Student: The target is a DUF306 domain-containing protein from Terrabacter: MVDEVLAGTTWVVEQVGGVVTTDPRPQLSFDAEGRVTGSTGVNRVMGRYEAADGMLAVLDAATTRMAGPPEAMEQEQRLLAVLSEPQPLVVDGDHLRLGDAETVALLARPAGT
The starting minibinder is: NRRYRRPRYRVLIYVFDLFEGDYAVFEVKIADLDDLEDTIKLLEENGFEILKYEIFPLKRRRR

Computed backbone of the complex, before any changes:
Amino acid sequence: MVDEVLAGTTWVVEQVGGVVTTDPRPQLSFDAEGRVTGSTGVNRVMGRYEAADGMLAVLDAATTRMAGPPEAMEQEQRLLAVLSEPQPLVVDGDHLRLGDAETVALLARPAGT
Amino acid sequence: NRRYRRPRYRVLIYVFDLFEGDYAVFEVKIADLDDLEDTIKLLEENGFEILKYEIFPLKRRRR
Repeated sequence: MVDEVLAGTTWVVEQVGGVVTTDPRPQLSFDAEGRVTGSTGVNRVMGRYEAADGMLAVLDAATTRMAGPPEAMEQEQRLLAVLSEPQPLVVDGDHLRLGDAETVALLARPAGT
Repeated sequence: NRRYRRPRYRVLIYVFDLFEGDYAVFEVKIADLDDLEDTIKLLEENGFEILKYEIFPLKRRRR
């Protein structure tokens, strides 16, 4: 079941795993059919998602296997770790937040802002 | 058929990126080979032509 809160949205990840991101920043797009696509900043990522009851789960994410600079690879690893488990989800006009209220696992802004 | 089952297979999917005009390889870890069809459809819908795939069982150590 797909909650419409994410459908049709695209996000630029500004912080992941407690670390502010650097360019190339990860991006994630969510569609109305429960699919998530995007970039880790180094690799393409594609999977399915479920968003319901204040939780986001990403399922069966497929990624390309390109190598990048060490800092970018660490950023990718943090992103994939966050996406590897269900996360509390909050969307408030200006931001997408994953993680519990005291430990933000991911913070993102709408693309084009 | 829960999607959070422990992965049993690592799959490499060789594709042609129709937008970029180049080849790429995706990796996915799945619990059931029947789930591979969903991944293939997702890639096709996102502009990747599937060329082949290779399936590697994830080994379980006995000890």
Where do they meet?

Tutor: The binder's second strand pairs with the target's strand at T63, its first helix lies across target R35, M46, G47 and R48, and its N-terminal loop reaches target A57, L59 and P86. All structures and binding changes here are computed by a model, not measured. Each candidate changes the parent sequence, the best so far, and is compared with it.

Student: What does R3L/D17E/L42K do?

Tutor: The predicted effect is strongly negative, and no reliable complex emerges. Binder L42 rests on target R35, M46 and G47, so lysine may bring an unwelcome charge beside an arginine.

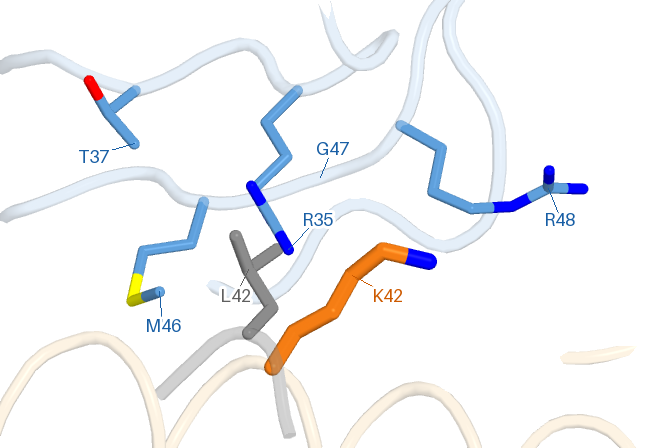
L42K near target R35, M46, G47 and R48, with the old side chain gray, the new one orange and target residues blue. Throughout, dashed lines are the polar contacts of just the one model drawn; a bond that most other predictions lack is treated as absent in the text.

Student: And R3F/V25I/E27D/E45L?

Tutor: The predicted effect is neutral, so the parent stays. F3 finds target A57, L59 and P86, and D27 adds a salt bridge to target R65, but L45 gives one up with target R35. These may cancel.

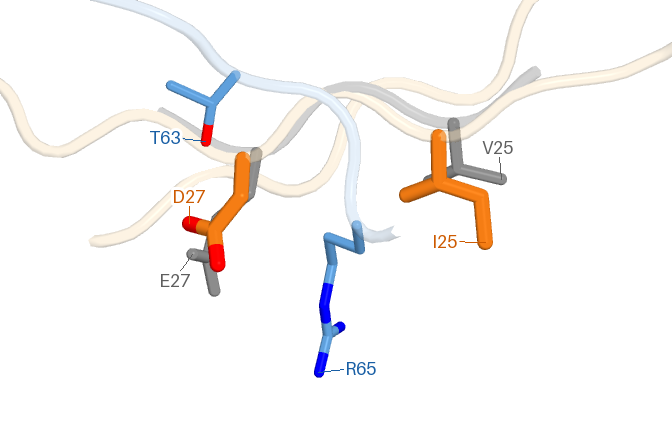
E27D and V25I beside target T63 and R65.

Student: What about Y4N/E27I/L43Y?

Tutor: It is predicted to bind far worse, without a dependable placement. The loss of the ring covering target A57, L59 and P86, or of the acid beside target R65, could be responsible.

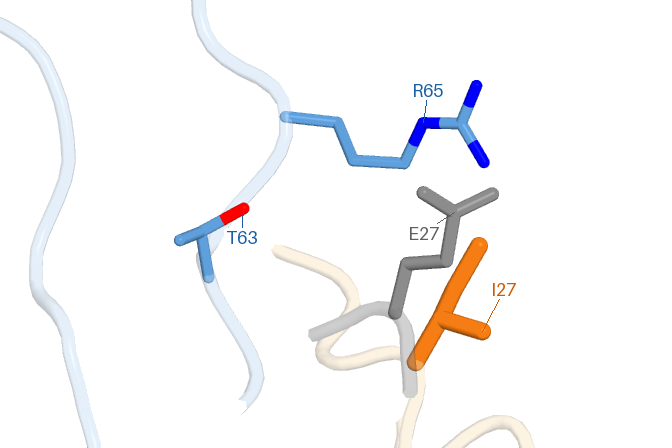
E27I beside target T63 and R65.

Student: How does R3M/Y4W/V28I/F48I fare?

Tutor: The predicted effect is negative. I28 adds target A61, but W4 fails to hold tyrosine's patch, and I48 only grazes target M46, which phenylalanine rested against.

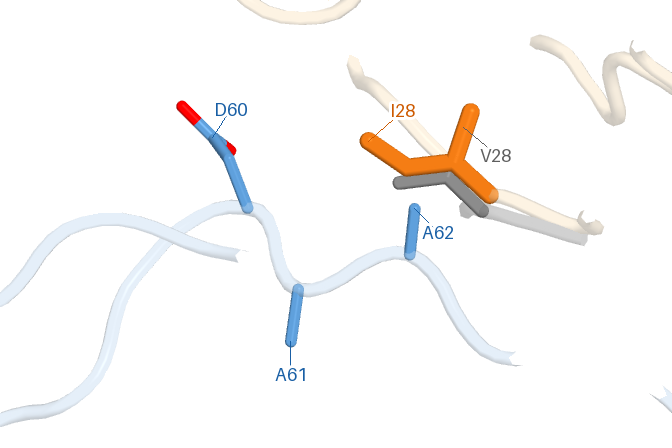
V28I near target D60, A61 and A62.

Student: And Y4W/D22R/V25E/D38E?

Tutor: This is predicted to bind better and becomes the parent sequence. On the second strand, E25 turns a glancing contact into a backbone hydrogen bond and salt bridge with target R65. E38 keeps the bridge to target R48, and R22 makes no lasting contact. W4 now covers tyrosine's patch plus target E85, so its fit seems to depend on the accompanying changes.

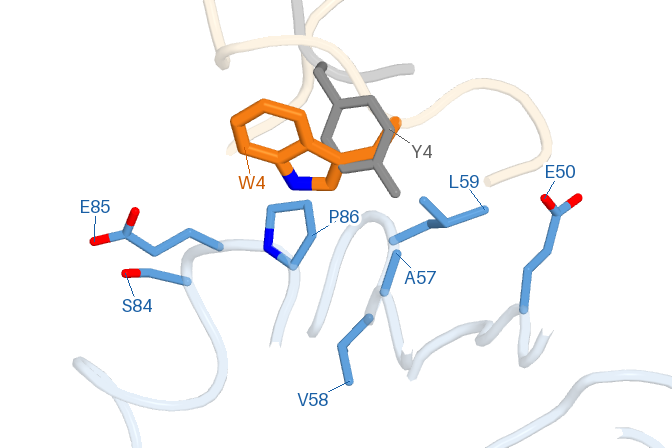
Y4W near target A57, L59, E85 and P86.

Student: What happens with R2K/F26I?

Tutor: The predicted effect is positive, and both changes carry forward. K2 keeps the backbone hydrogen bond to target E50. I26 loses target M46 but retains A62, T63 and T64. Binder D17 and N46 gain polar contacts with target R44, and binder F48 reaches target T64, perhaps because the smaller side chain lets its neighbours settle closer.

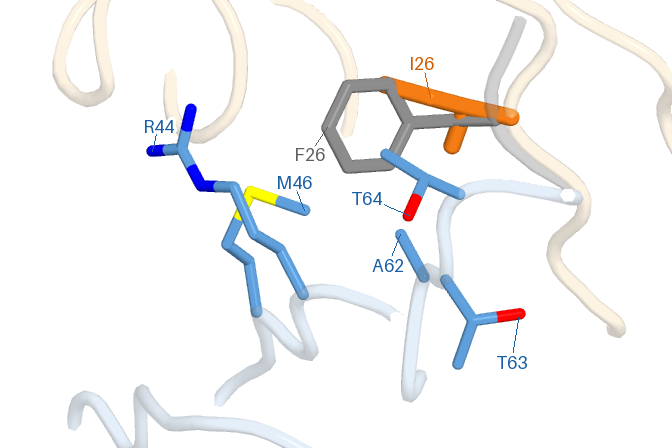
F26I near target R44, M46, A62, T63 and T64.

Student: What of K2Y/W4V/V28I/F48W?

Tutor: It is predicted to bind much worse, and the model cannot place it confidently. Valine may be too small for the target's L59 and P86 patch, or tryptophan too large beside target M46.

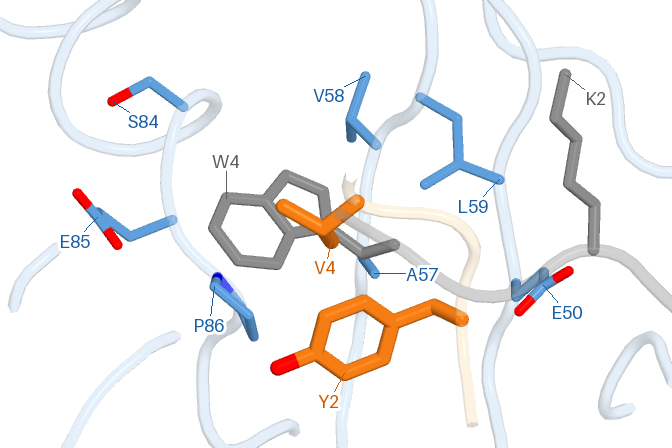
W4V and K2Y near target E50, L59, E85 and P86.

Student: And L12E/I26T/L42T?

Tutor: Predicted binding is essentially unchanged, so the parent stands. On the first strand, E12 replaces packing against target R65 with a salt bridge. That may offset T26 losing target A62 and T42 losing target R35 and G47.

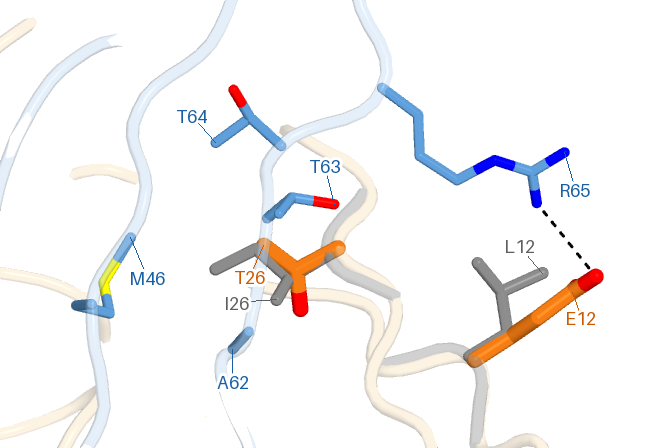
I26T and L12E near target A62, T63, T64 and R65.

Student: How about R3W/L12Y/V28Q?

Tutor: The predicted effect is negative, although W3 gains target E50, M55 and A57, and Y12 still meets target R65. Q28 hydrogen-bonds to the backbone of target D60 but loses A61. The contacts don't clearly explain the drop.

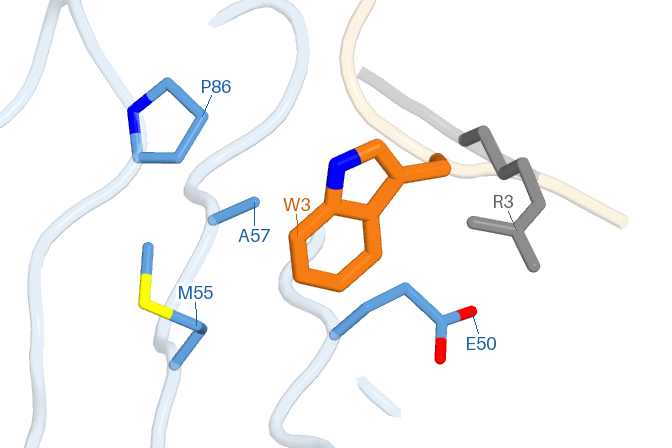
R3W near target E50, M55 and A57.

Student: What does L12Y/E27K/E38Q/L43N do?

Tutor: It is predicted to bind far worse. K27 keeps the strand pairing but puts a positive charge by target R65, while Q38 trades the salt bridge to target R48 for a hydrogen bond. Both arginines probably prefer acidic partners.

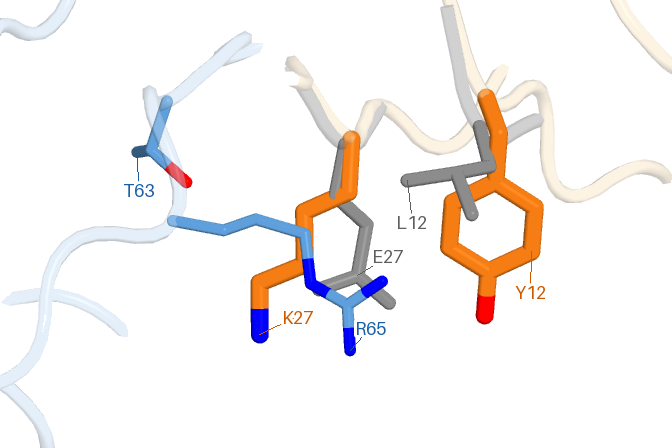
E27K and L12Y beside target T63 and R65.

Student: And L42G/N46D?

Tutor: Here the predicted effect is negative. Lacking a side chain, G42 abandons target R35, M46 and G47, and glycine may also loosen the helix. D46 still touches target M46 but loses the backbone hydrogen bond to R44.

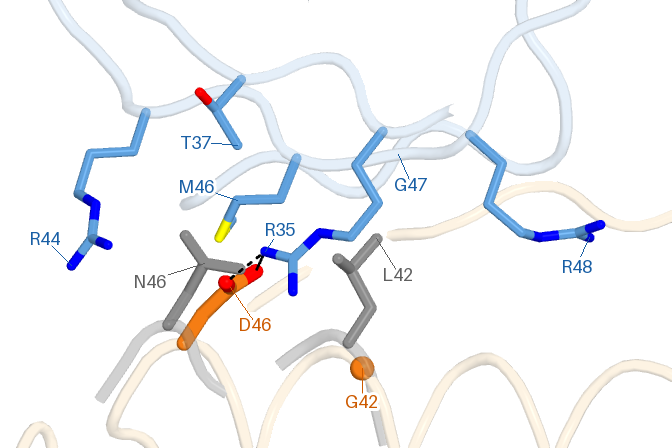
N46D and L42G near target R35, R44, M46 and G47.

Student: What about L12I/E25K/E38K/F48L?

Tutor: This candidate is predicted to bind worse. The lysines remove salt bridges to target R65 and R48, and K38 probably repels the latter. Packing thins too, as I12 leaves target R65 and L48 loses target R44 and T64.

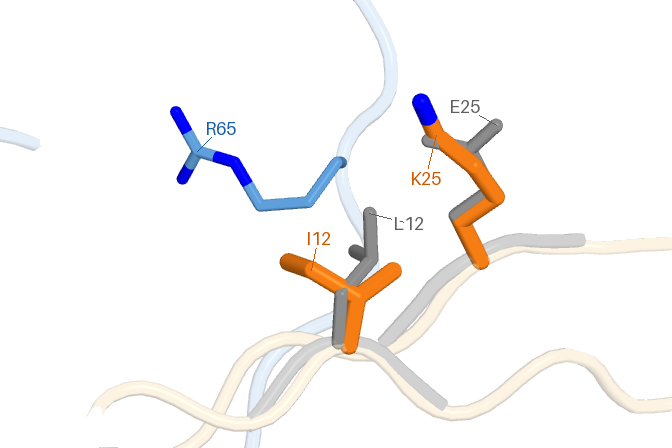
E25K and L12I beside target R65.

Student: How does K2N/E27D/T39I/E45Y fare?

Tutor: The predicted effect is about nil, and the parent remains. D27 preserves the strand pairing and I39 meets target D60. N2 loses its bond to target E50, but binder R3 takes over. Y45 gives up the bridge to target R35 while binder D35 gains one to target R48, a plausibly even trade.

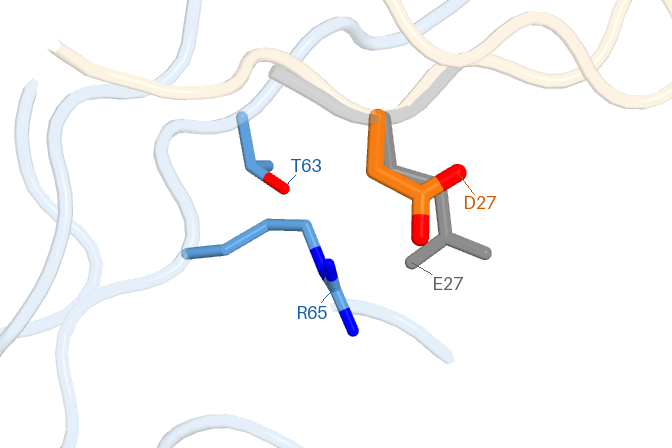
E27D beside target T63 and R65.

Student: And A31P/L42I/L43I?

Tutor: It is predicted to bind better, making it the parent sequence. I42 adds target R48 to leucine's contacts, and I43 adds target A62 to M46. Binder D35 bridges to target R48 and binder T39 hydrogen-bonds to target D60, though binder D17 loses its bridge to target R44. The helix may sit more snugly, and P31, without steady contact, might stiffen its loop.

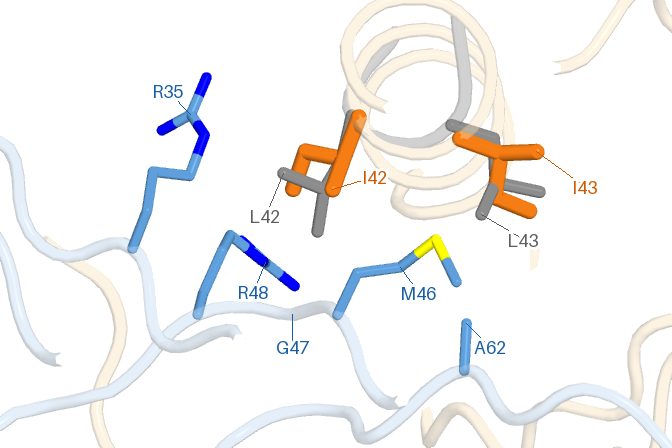
L42I and L43I near target R35, M46, G47, R48 and A62.

Student: What happens with L12E/I26N/I42W?

Tutor: The predicted effect is strongly negative, with no trustworthy arrangement. E12 appeared earlier in a neutral candidate, so suspicion falls on polar N26 in place of packing against target A62 to T64, or bulky W42 over target G47.

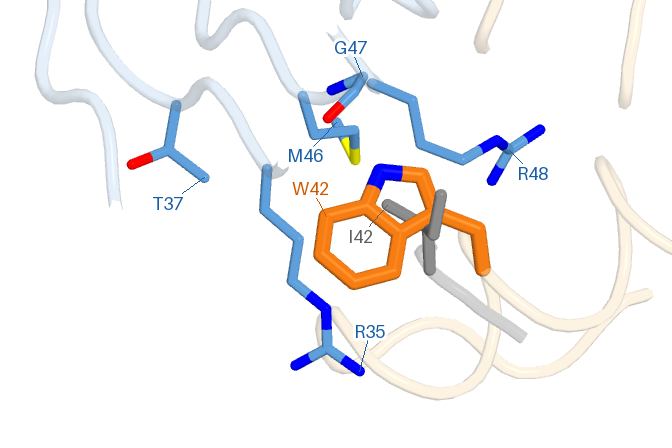
I42W near target R35, M46, G47 and R48.

Student: What of E25Q/D35K/E38D/F48L?

Tutor: It is predicted to bind worse. Q25 keeps hydrogen bonds to target R65 but no salt bridge, K35 loses the bridge to target R48, and the shorter D38 reaches target R48 but no longer R35. L48 again keeps only target M46. Weaker charge pairing probably contributes.

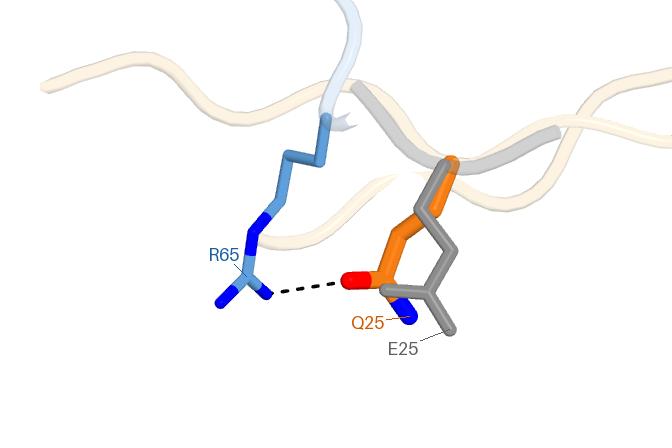
E25Q beside target R65.

Student: And W4D/V28N/I42Y/N46E?

Tutor: A large negative effect is predicted. D4 lets go of the target's L59 and P86 patch, N28 loses target D60 and A61, and Y42 loses target M46 and G47. E46 gains a salt bridge to target R44, apparently too little to replace that packing.

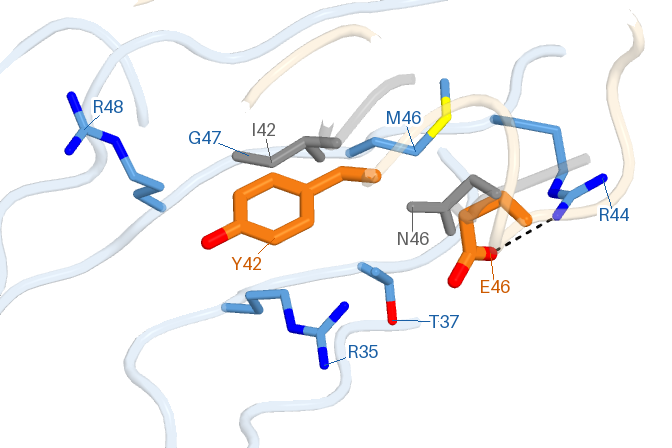
I42Y and N46E near target R35, R44, M46, G47 and R48.

Student: How about V28Y/I43F/F48I?

Tutor: It is predicted to bind far worse, and its position is unresolved. Rings at 28 and 43 may crowd target A62, while I48 removes the ring lying on target R44, M46 and T64.

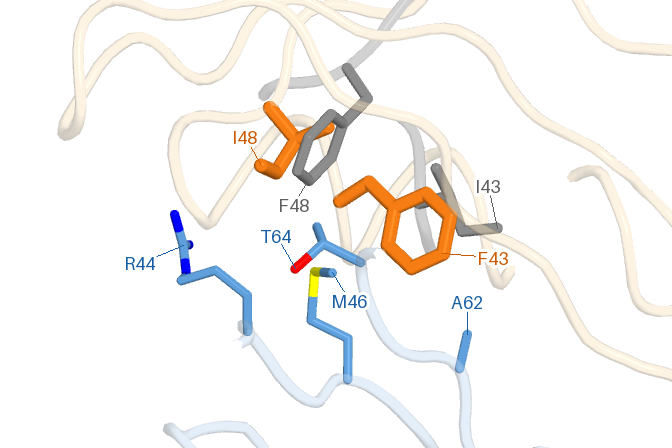
F48I and I43F near target R44, M46, A62 and T64.

Student: Which design comes out best?

Tutor: The one carrying R2K/Y4W/D22R/V25E/F26I/A31P/D38E/L42I/L43I. It is predicted to bind far better than the start, with a confidently modelled interface: NKRWRRPRYRVLIYVFDLFEGRYAEIEVKIPDLDDLEETIKIIEENGFEILKYEIFPLKRRRR

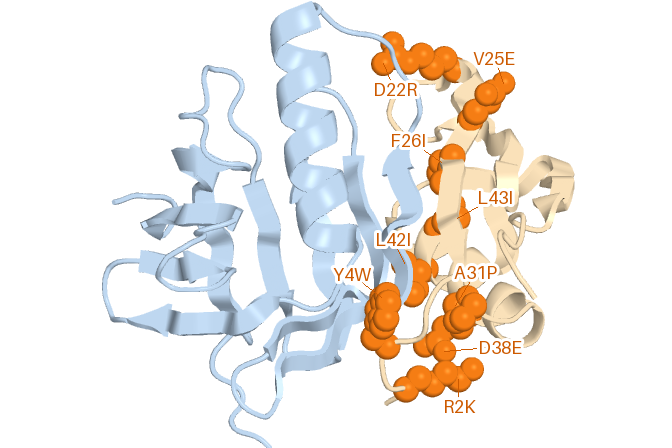
The final complex, with the target pale blue, the binder pale orange and side chains that differ from the start as orange spheres.

Student: So what does this target want from a binder?

Tutor: The predictions favor a paired strand, with binder 25 and 27 bonding to the backbone of target R65 and T63, and acids facing the target's arginines: binder 25 and 27 by R65, and 35 and 38 by R48. The bridge from binder 45 to target R35 seems more dispensable.

They also favor compact, branched side chains over target M46, G47 and A62 to T64, namely isoleucine at binder 26, 42 and 43 and valine at 28. Rings suit the flanks, with tryptophan or tyrosine at 4 on target L59 and P86, and phenylalanine at 48 on target R44, M46 and T64.

They disfavor lysine facing those arginines, rings at 28, 42 or 43, glycine at 42, and smaller residues at 4 or 48. Since the changes always come in groups, each preference is an inference.